Substitutions in a nanobody designed against a rhodanese domain

Target, a rhodanese domain-containing protein from Odontellaceae (possibly one domain of it): MDLSSKEEVRKAASDPRVVFIDVRSHEEVSLKSLKRPYIHAPCVVTECNRLEEEGEKLVPEKDVPIVLFCRSGRRASKAKEVLQGMGYTNIFNAGGITDLDHLFED

Starting binder, a 117-residue nanobody (VHH): QVQLQESGGGLVEAGGSLRLSCLGSGLNSNLLFMGWFRQAPGKEREFVASIRAKDGRLNYADSVKGRFTISRDNAKNTVYLQMSSLKPEDTAVYYCAGIFRGSPSVWGQGTQVTVSS

Co-folded model of the target and the binder:
Amino acid sequence: MDLSSKEEVRKAASDPRVVFIDVRSHEEVSLKSLKRPYIHAPCVVTECNRLEEEGEKLVPEKDVPIVLFCRSGRRASKAKEVLQGMGYTNIFNAGGITDLDHLFED
Amino acid sequence: QVQLQESGGGLVEAGGSLRLSCLGSGLNSNLLFMGWFRQAPGKEREFVASIRAKDGRLNYADSVKGRFTISRDNAKNTVYLQMSSLKPEDTAVYYCAGIFRGSPSVWGQGTQVTVSS
């Protein structure tokens, strides 16, 4: 599992161009969602269909910081592989939404 | 079912060139990307280069742009990584990977590249 460090995620999250992508299921998002703007692109551990089909529409700029999160980071790791293959170069796996929320508490 | 086999690694002097090959067997229409990653001792595996299966679009890590070229020979089911202007920092085990829709990624066994100063 390819988790980024807290410092890498914090630096990416402070960039005004940052794109947050929630790769959890629709049900998970309906129960709890990030309190900042985000794109919802559901993945399972083996596939990320919306990112594959719509990723360039969703995130037109290939160099913007992208912060991926799910419940624990496993689905986000798959999403990172897919996005890297699509040419995105500035991608961070923040792990779970809870870990990401802690970065914003201060 | 899907298997990837790297070859072409070895010892090379700084400034030199080396070509890695990745032979794929059992590839299918769910293939999204073929790519190269590398891992140096004590470091995390990092992206090097990829080629998108459906249209051949290429992407490179900043650290290798202008020095490495990825290419694919569909008739031979082989992906290449042409490495030039090699630096000691390029020393790593290089892995070929296939990223698929609907199934886990498949990785080769790795091939060692050692760049001496």

The site centres on helical parts of the target, one bearing the acidic E52 and E56, another running from K78 to M86. Binder L32 (CDR1) rests against target E52, while binder R101 (CDR3) and R57 (CDR2) form salt bridges with target E52 and E56 respectively. Binder F33, F47, N59, I99 and S105 line the target stretch from K78 to the loop residue G87. Numbering is sequential along each chain, without an antibody scheme.

Nothing here is measured: all structures and effects on binding are computed. Each variant makes one or more substitutions in the binder and is compared with the reference, the best design so far, initially the starting binder.

Would you keep the I99Y variant or drop it?

Result: Drop it; predicted binding suffers greatly. Binder I99, in CDR3, packs against target E81. Tyrosine brings a larger ring and a hydroxyl, but the model cannot place this variant reliably, so the cause is unclear.

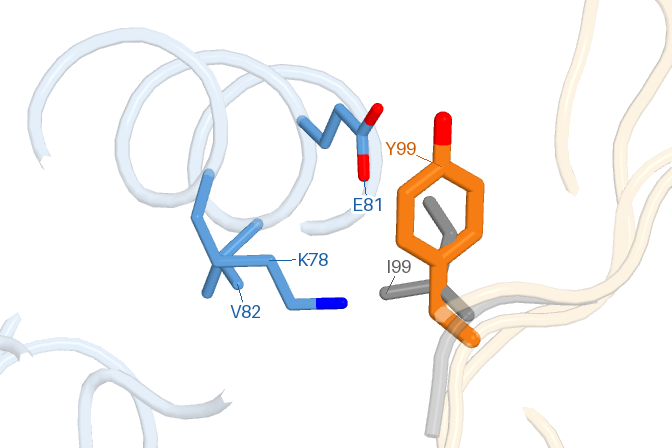
I99Y laid onto the reference pose near target K78, E81 and V82, with the old side chain gray, the new one orange and target residues blue. Throughout, dashed lines are the polar contacts of just the one model drawn; the text follows the consensus of the predictions, so the two can differ.

Does R57W+G102N weaken or strengthen the binder's grip?

Result: It weakens the predicted grip sharply. Tryptophan cannot make binder R57's salt bridge with target E56, and asparagine adds a side chain where CDR3's G102 grazes target T46 and E47. No dependable pose emerges, and either substitution could be responsible.

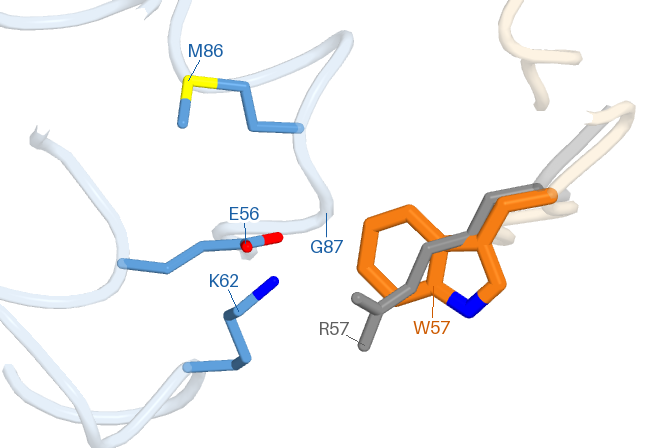
R57W with target E56, K62, M86 and G87.

Does P104T strengthen binding to the target?

Result: No, predicted binding gets weaker. Binder P104 only brushes target T46 and K78, yet with threonine the binder's placement becomes uncertain. Proline restricts the backbone, so it may matter mainly for the shape of CDR3.

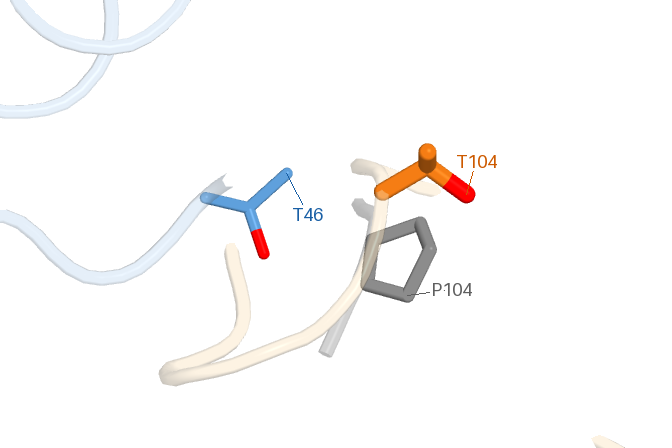
P104T beside target T46.

Would you keep I99V or drop it?

Result: Drop it; computed binding falls steeply. Valine keeps isoleucine's branching but has one carbon fewer, and the complex is no longer well defined. It may be too short to preserve the packing against target E81.

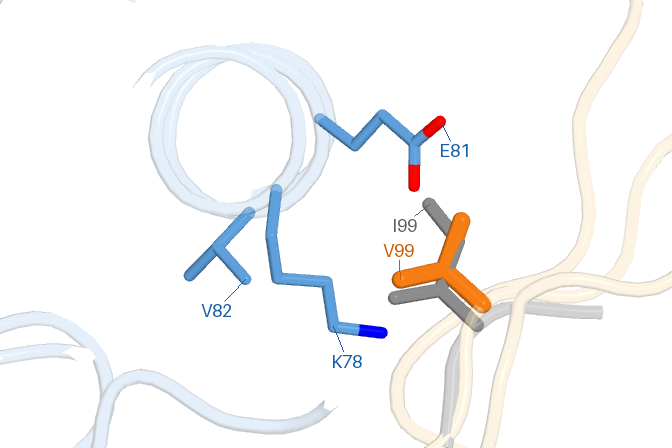
I99V with target K78, E81 and V82.

Does I99L loosen or tighten the grip?

Result: It loosens the modelled grip greatly. Leucine matches isoleucine in size and hydrophobicity but branches farther out, and it yields no trustworthy pose. This suggests that shape matters beside target E81.

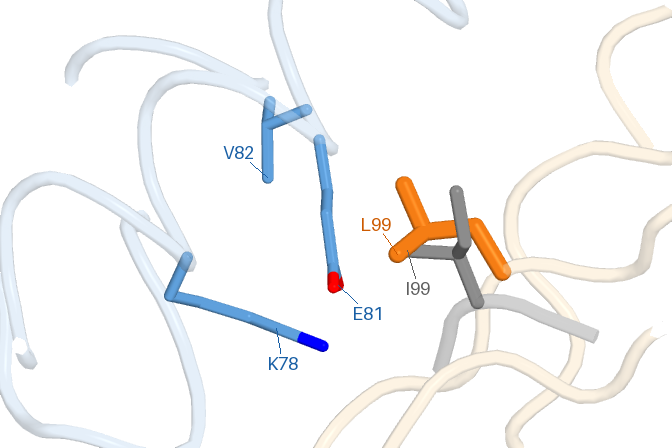
I99L facing target K78, E81 and V82.

Does I99N strengthen binding?

Result: No, binding is predicted to be far weaker. Asparagine could in principle donate a hydrogen bond to target E81, but the model finds no settled arrangement. A short polar group appears to be a poor replacement for isoleucine's packing.

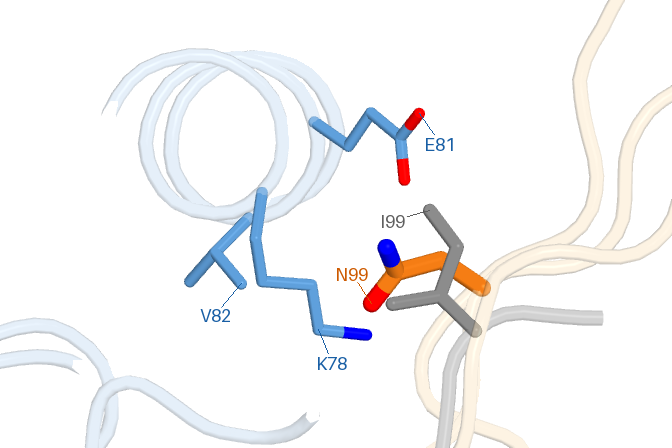
I99N near target K78, E81 and V82.

Is S105N a variant to keep or to drop?

Result: Drop it; expected binding suffers badly. Binder S105, in CDR3, hydrogen-bonds to target K78 and E81. Asparagine is also polar, but it leaves the pose in doubt, perhaps because its longer amide does not fit where the small hydroxyl does.

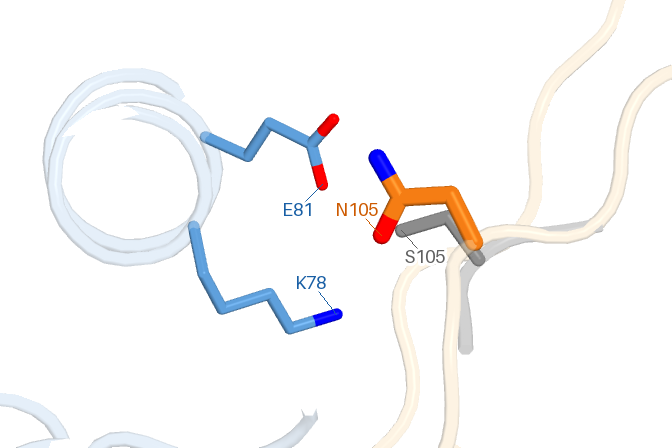
S105N overlaid on the reference pose, with target K78 and E81.

Does F33Y+R101I weaken or strengthen the grip?

Result: It weakens the predicted grip severely. Binder F33, in CDR1, lies against target G85 and M86 and gains a hydroxyl, while position 101 loses the charge that pairs with target E52. With no reliable structure, their separate effects are unknown.

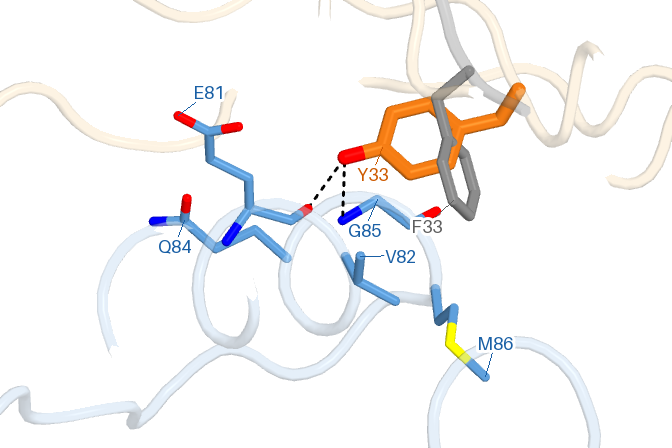
F33Y with target E81, V82, Q84, G85 and M86.

Does F33I+F100W strengthen binding?

Result: No, modelled binding gets weaker. The smaller I33 still touches target G85 but loses M86. In CDR3, F100 only skims target T46 and K78, whereas W100 makes a backbone hydrogen bond with K78, and binder I99 moves from target E81 to V82. The lost packing may outweigh the new bond, though neither substitution is tested alone.

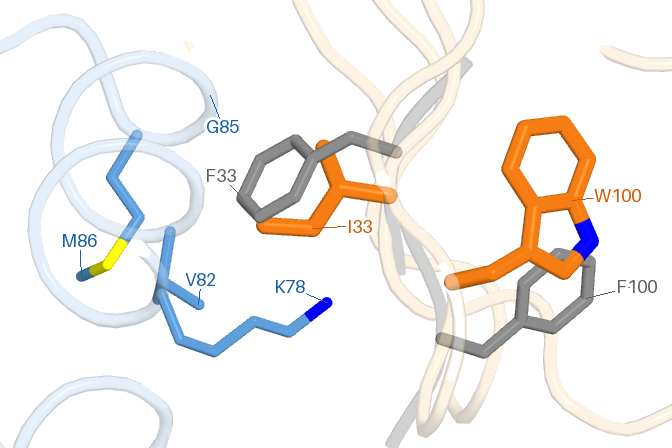
F33I+F100W with target K78, V82, G85 and M86.

Would you keep R57A or drop it?

Result: Either way; predicted binding hardly shifts. Alanine gives up the salt bridge with target E56 and makes no lasting contact. That bridge seems to contribute little here, as is common for exposed charge pairs, so its loss alone is unlikely to explain R57W+G102N. The reference keeps R57.

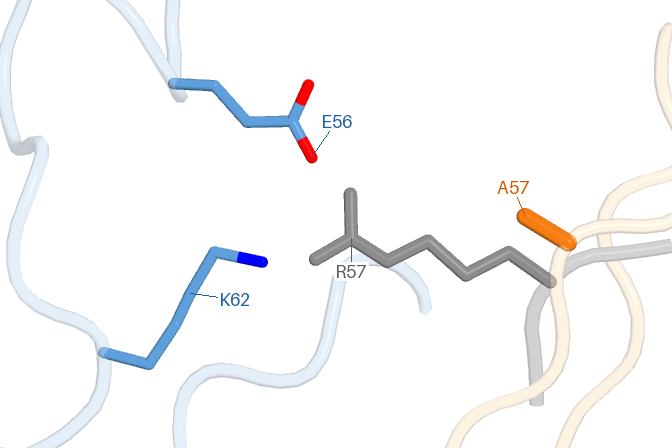
R57A with target E56 and K62.

Does P104L weaken or strengthen the grip?

Result: It weakens the computed grip greatly. Leucine offers more hydrophobic surface near target T46 and K78, but the binder has no clear placement. Polar and nonpolar replacements both fare worse, which fits a structural role for proline.

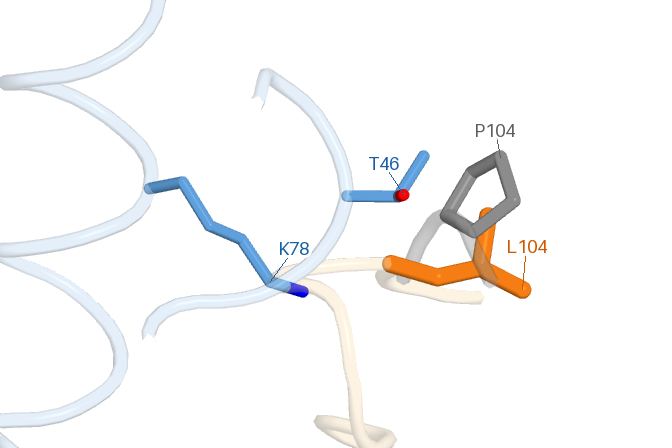
P104L superposed on the reference pose, beside target T46 and K78.

Does I99W strengthen binding?

Result: No, predicted binding declines, though less than with the earlier replacements here. Tryptophan puts a broad ring where isoleucine meets target E81. The pose is too uncertain to explain the milder loss.

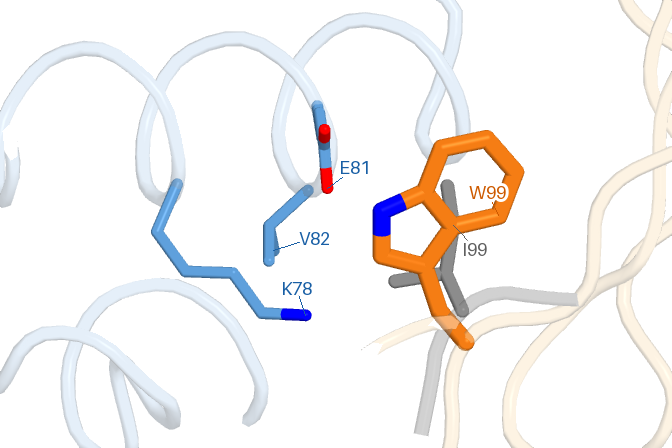
I99W laid onto the reference pose, with target K78, E81 and V82.

Would you keep N59R or drop it?

Result: Either way; modelled binding stays about level. Binder N59, in CDR2, rests on target G87. Arginine loses that contact and brings its positive charge near target K62, with little apparent cost. The reference keeps N59.

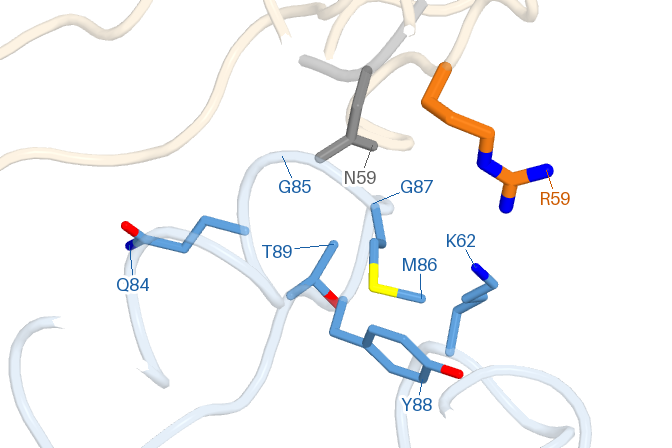
N59R with target K62 and the stretch from Q84 to T89.

Does N59Q+I99K loosen or tighten the grip?

Result: It loosens the predicted grip sharply. Glutamine lengthens the side chain beside target G87, and lysine could pair with target E81 but might be repelled by target K78. No credible pose results. Earlier variants make position 99 the likelier cause, although this pair cannot prove it.

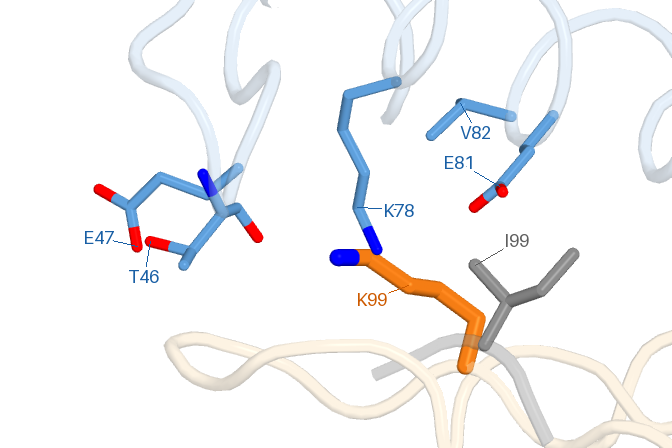
I99K overlaid on the reference pose, with target T46, E47, K78, E81 and V82.

Does I99Y+R101I strengthen binding?

Result: Yes, it strengthens predicted binding and becomes the reference. The binder shifts on the target. Y99 keeps the packing against target E81, adds a hydrogen bond to it and reaches V82. I101 trades the salt bridge with target E52 for packing against E53. Binder L32 now touches target M86 while F33 loses it, and framework F37 and R45 engage target E81, by packing and a salt bridge respectively.

Since I99Y alone fares so poorly, tyrosine depends on the change at 101. Removing the arginine may free the binder to settle where the ring fits.

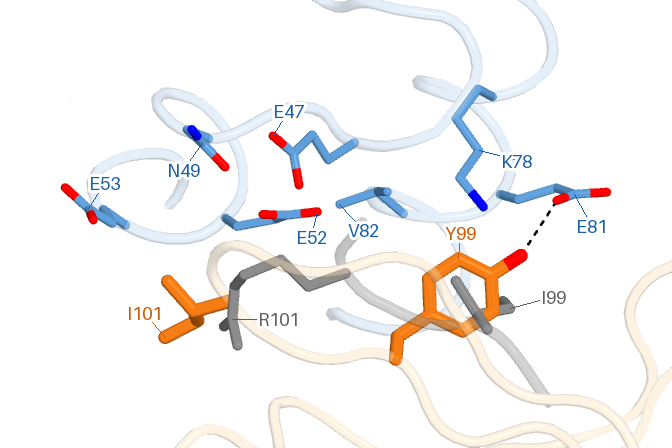
I99Y+R101I with target E47, N49, E52, E53, K78, E81 and V82.

Would you keep I101F or drop it?

Result: Drop it; predicted binding suffers. Phenylalanine retains isoleucine's contact with target E53 and adds N49, but binder L32 loses target M86. The bulkier ring may nudge the binder away from that hydrophobic contact.

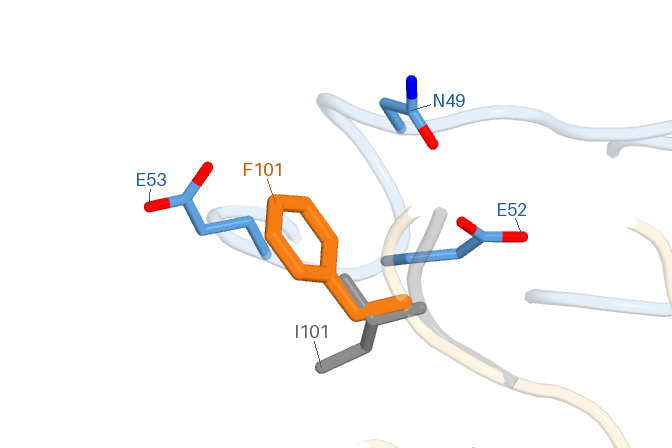
I101F with target N49, E52 and E53.

Does N28T weaken or strengthen the grip?

Result: It strengthens the modelled grip, so T28 joins Y99 and I101 in the reference. Neither asparagine nor threonine at this CDR1 position touches the target consistently, although binder Y99 now also packs against target K78. The effect is presumably indirect, and the contacts do not explain it.

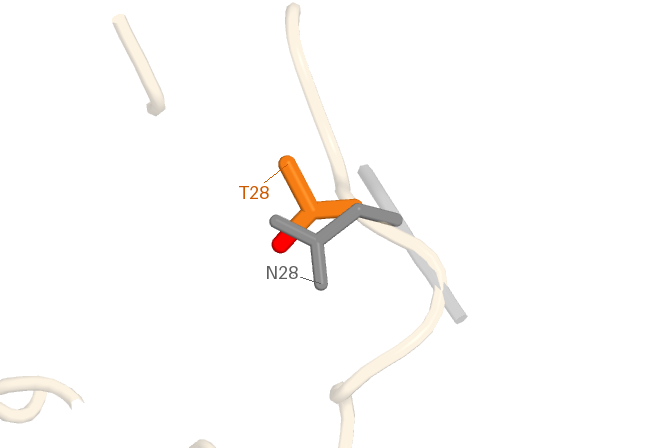
N28T, with no target residue close enough to be drawn.

Does Y99I strengthen binding?

Result: No, predicted binding gets far weaker. Restoring isoleucine removes the ring that lies against target K78, E81 and V82, along with the hydrogen bond to E81, and the pose becomes unreliable. Tyrosine is evidently needed in this background, which supports the idea that Y99 and I101 work together.

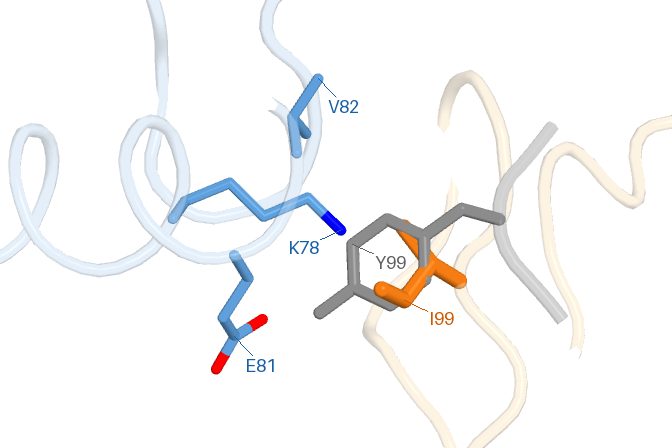
Y99I with target K78, E81 and V82.

Would you keep R52L or drop it?

Result: Keep it; predicted binding improves, making this the reference. Binder R52, in CDR2, packs against target M86 and pairs with E56, but sits near the like-charged target K62. Leucine keeps the M86 contact without that charge, and binder R57 takes over the bridge to target E56. The gain plausibly comes from retaining hydrophobic packing while easing repulsion.

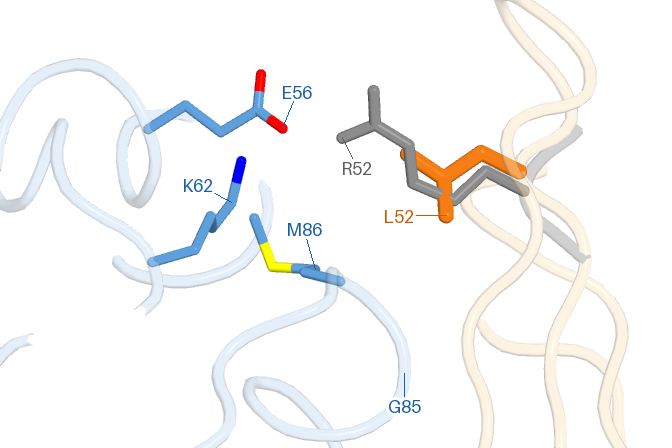
R52L with target E56, K62, G85 and M86.

The best design overall is N28T+R52L+I99Y+R101I, with a confidently modelled interface and far better predicted binding than the start.

Final sequence: QVQLQESGGGLVEAGGSLRLSCLGSGLTSNLLFMGWFRQAPGKEREFVASILAKDGRLNYADSVKGRFTISRDNAKNTVYLQMSSLKPEDTAVYYCAGYFIGSPSVWGQGTQVTVSS

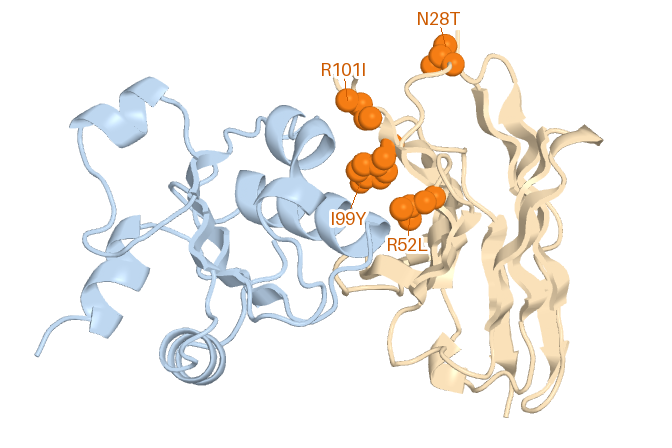
The whole final complex, with the target pale blue, the binder pale orange and side chains that differ from the start as orange spheres.

The predictions favor a binder that covers the target helix from K78 to M86. Position 99 is best served by tyrosine, which packs against target K78 and V82 and hydrogen-bonds to K78 and E81, provided it is paired with a change such as isoleucine at 101. That compact side chain lies against target E52 and E53, showing that acidic neighbours need not call for a positive partner. Around target G85 and M86, the modelled interface uses hydrophobic L32, F33, F47 and L52, while framework F37 and R45 meet target E81.

The predictions also favor keeping proline at 104, a small hydroxyl at 105 for target K78, and threonine at 28, which makes no steady contact. Positions 57 and 59 each tolerate a very different side chain in the starting design. They argue against phenylalanine at 101, arginine at 52 near target K62, and changing position 99 or 101 without considering the other.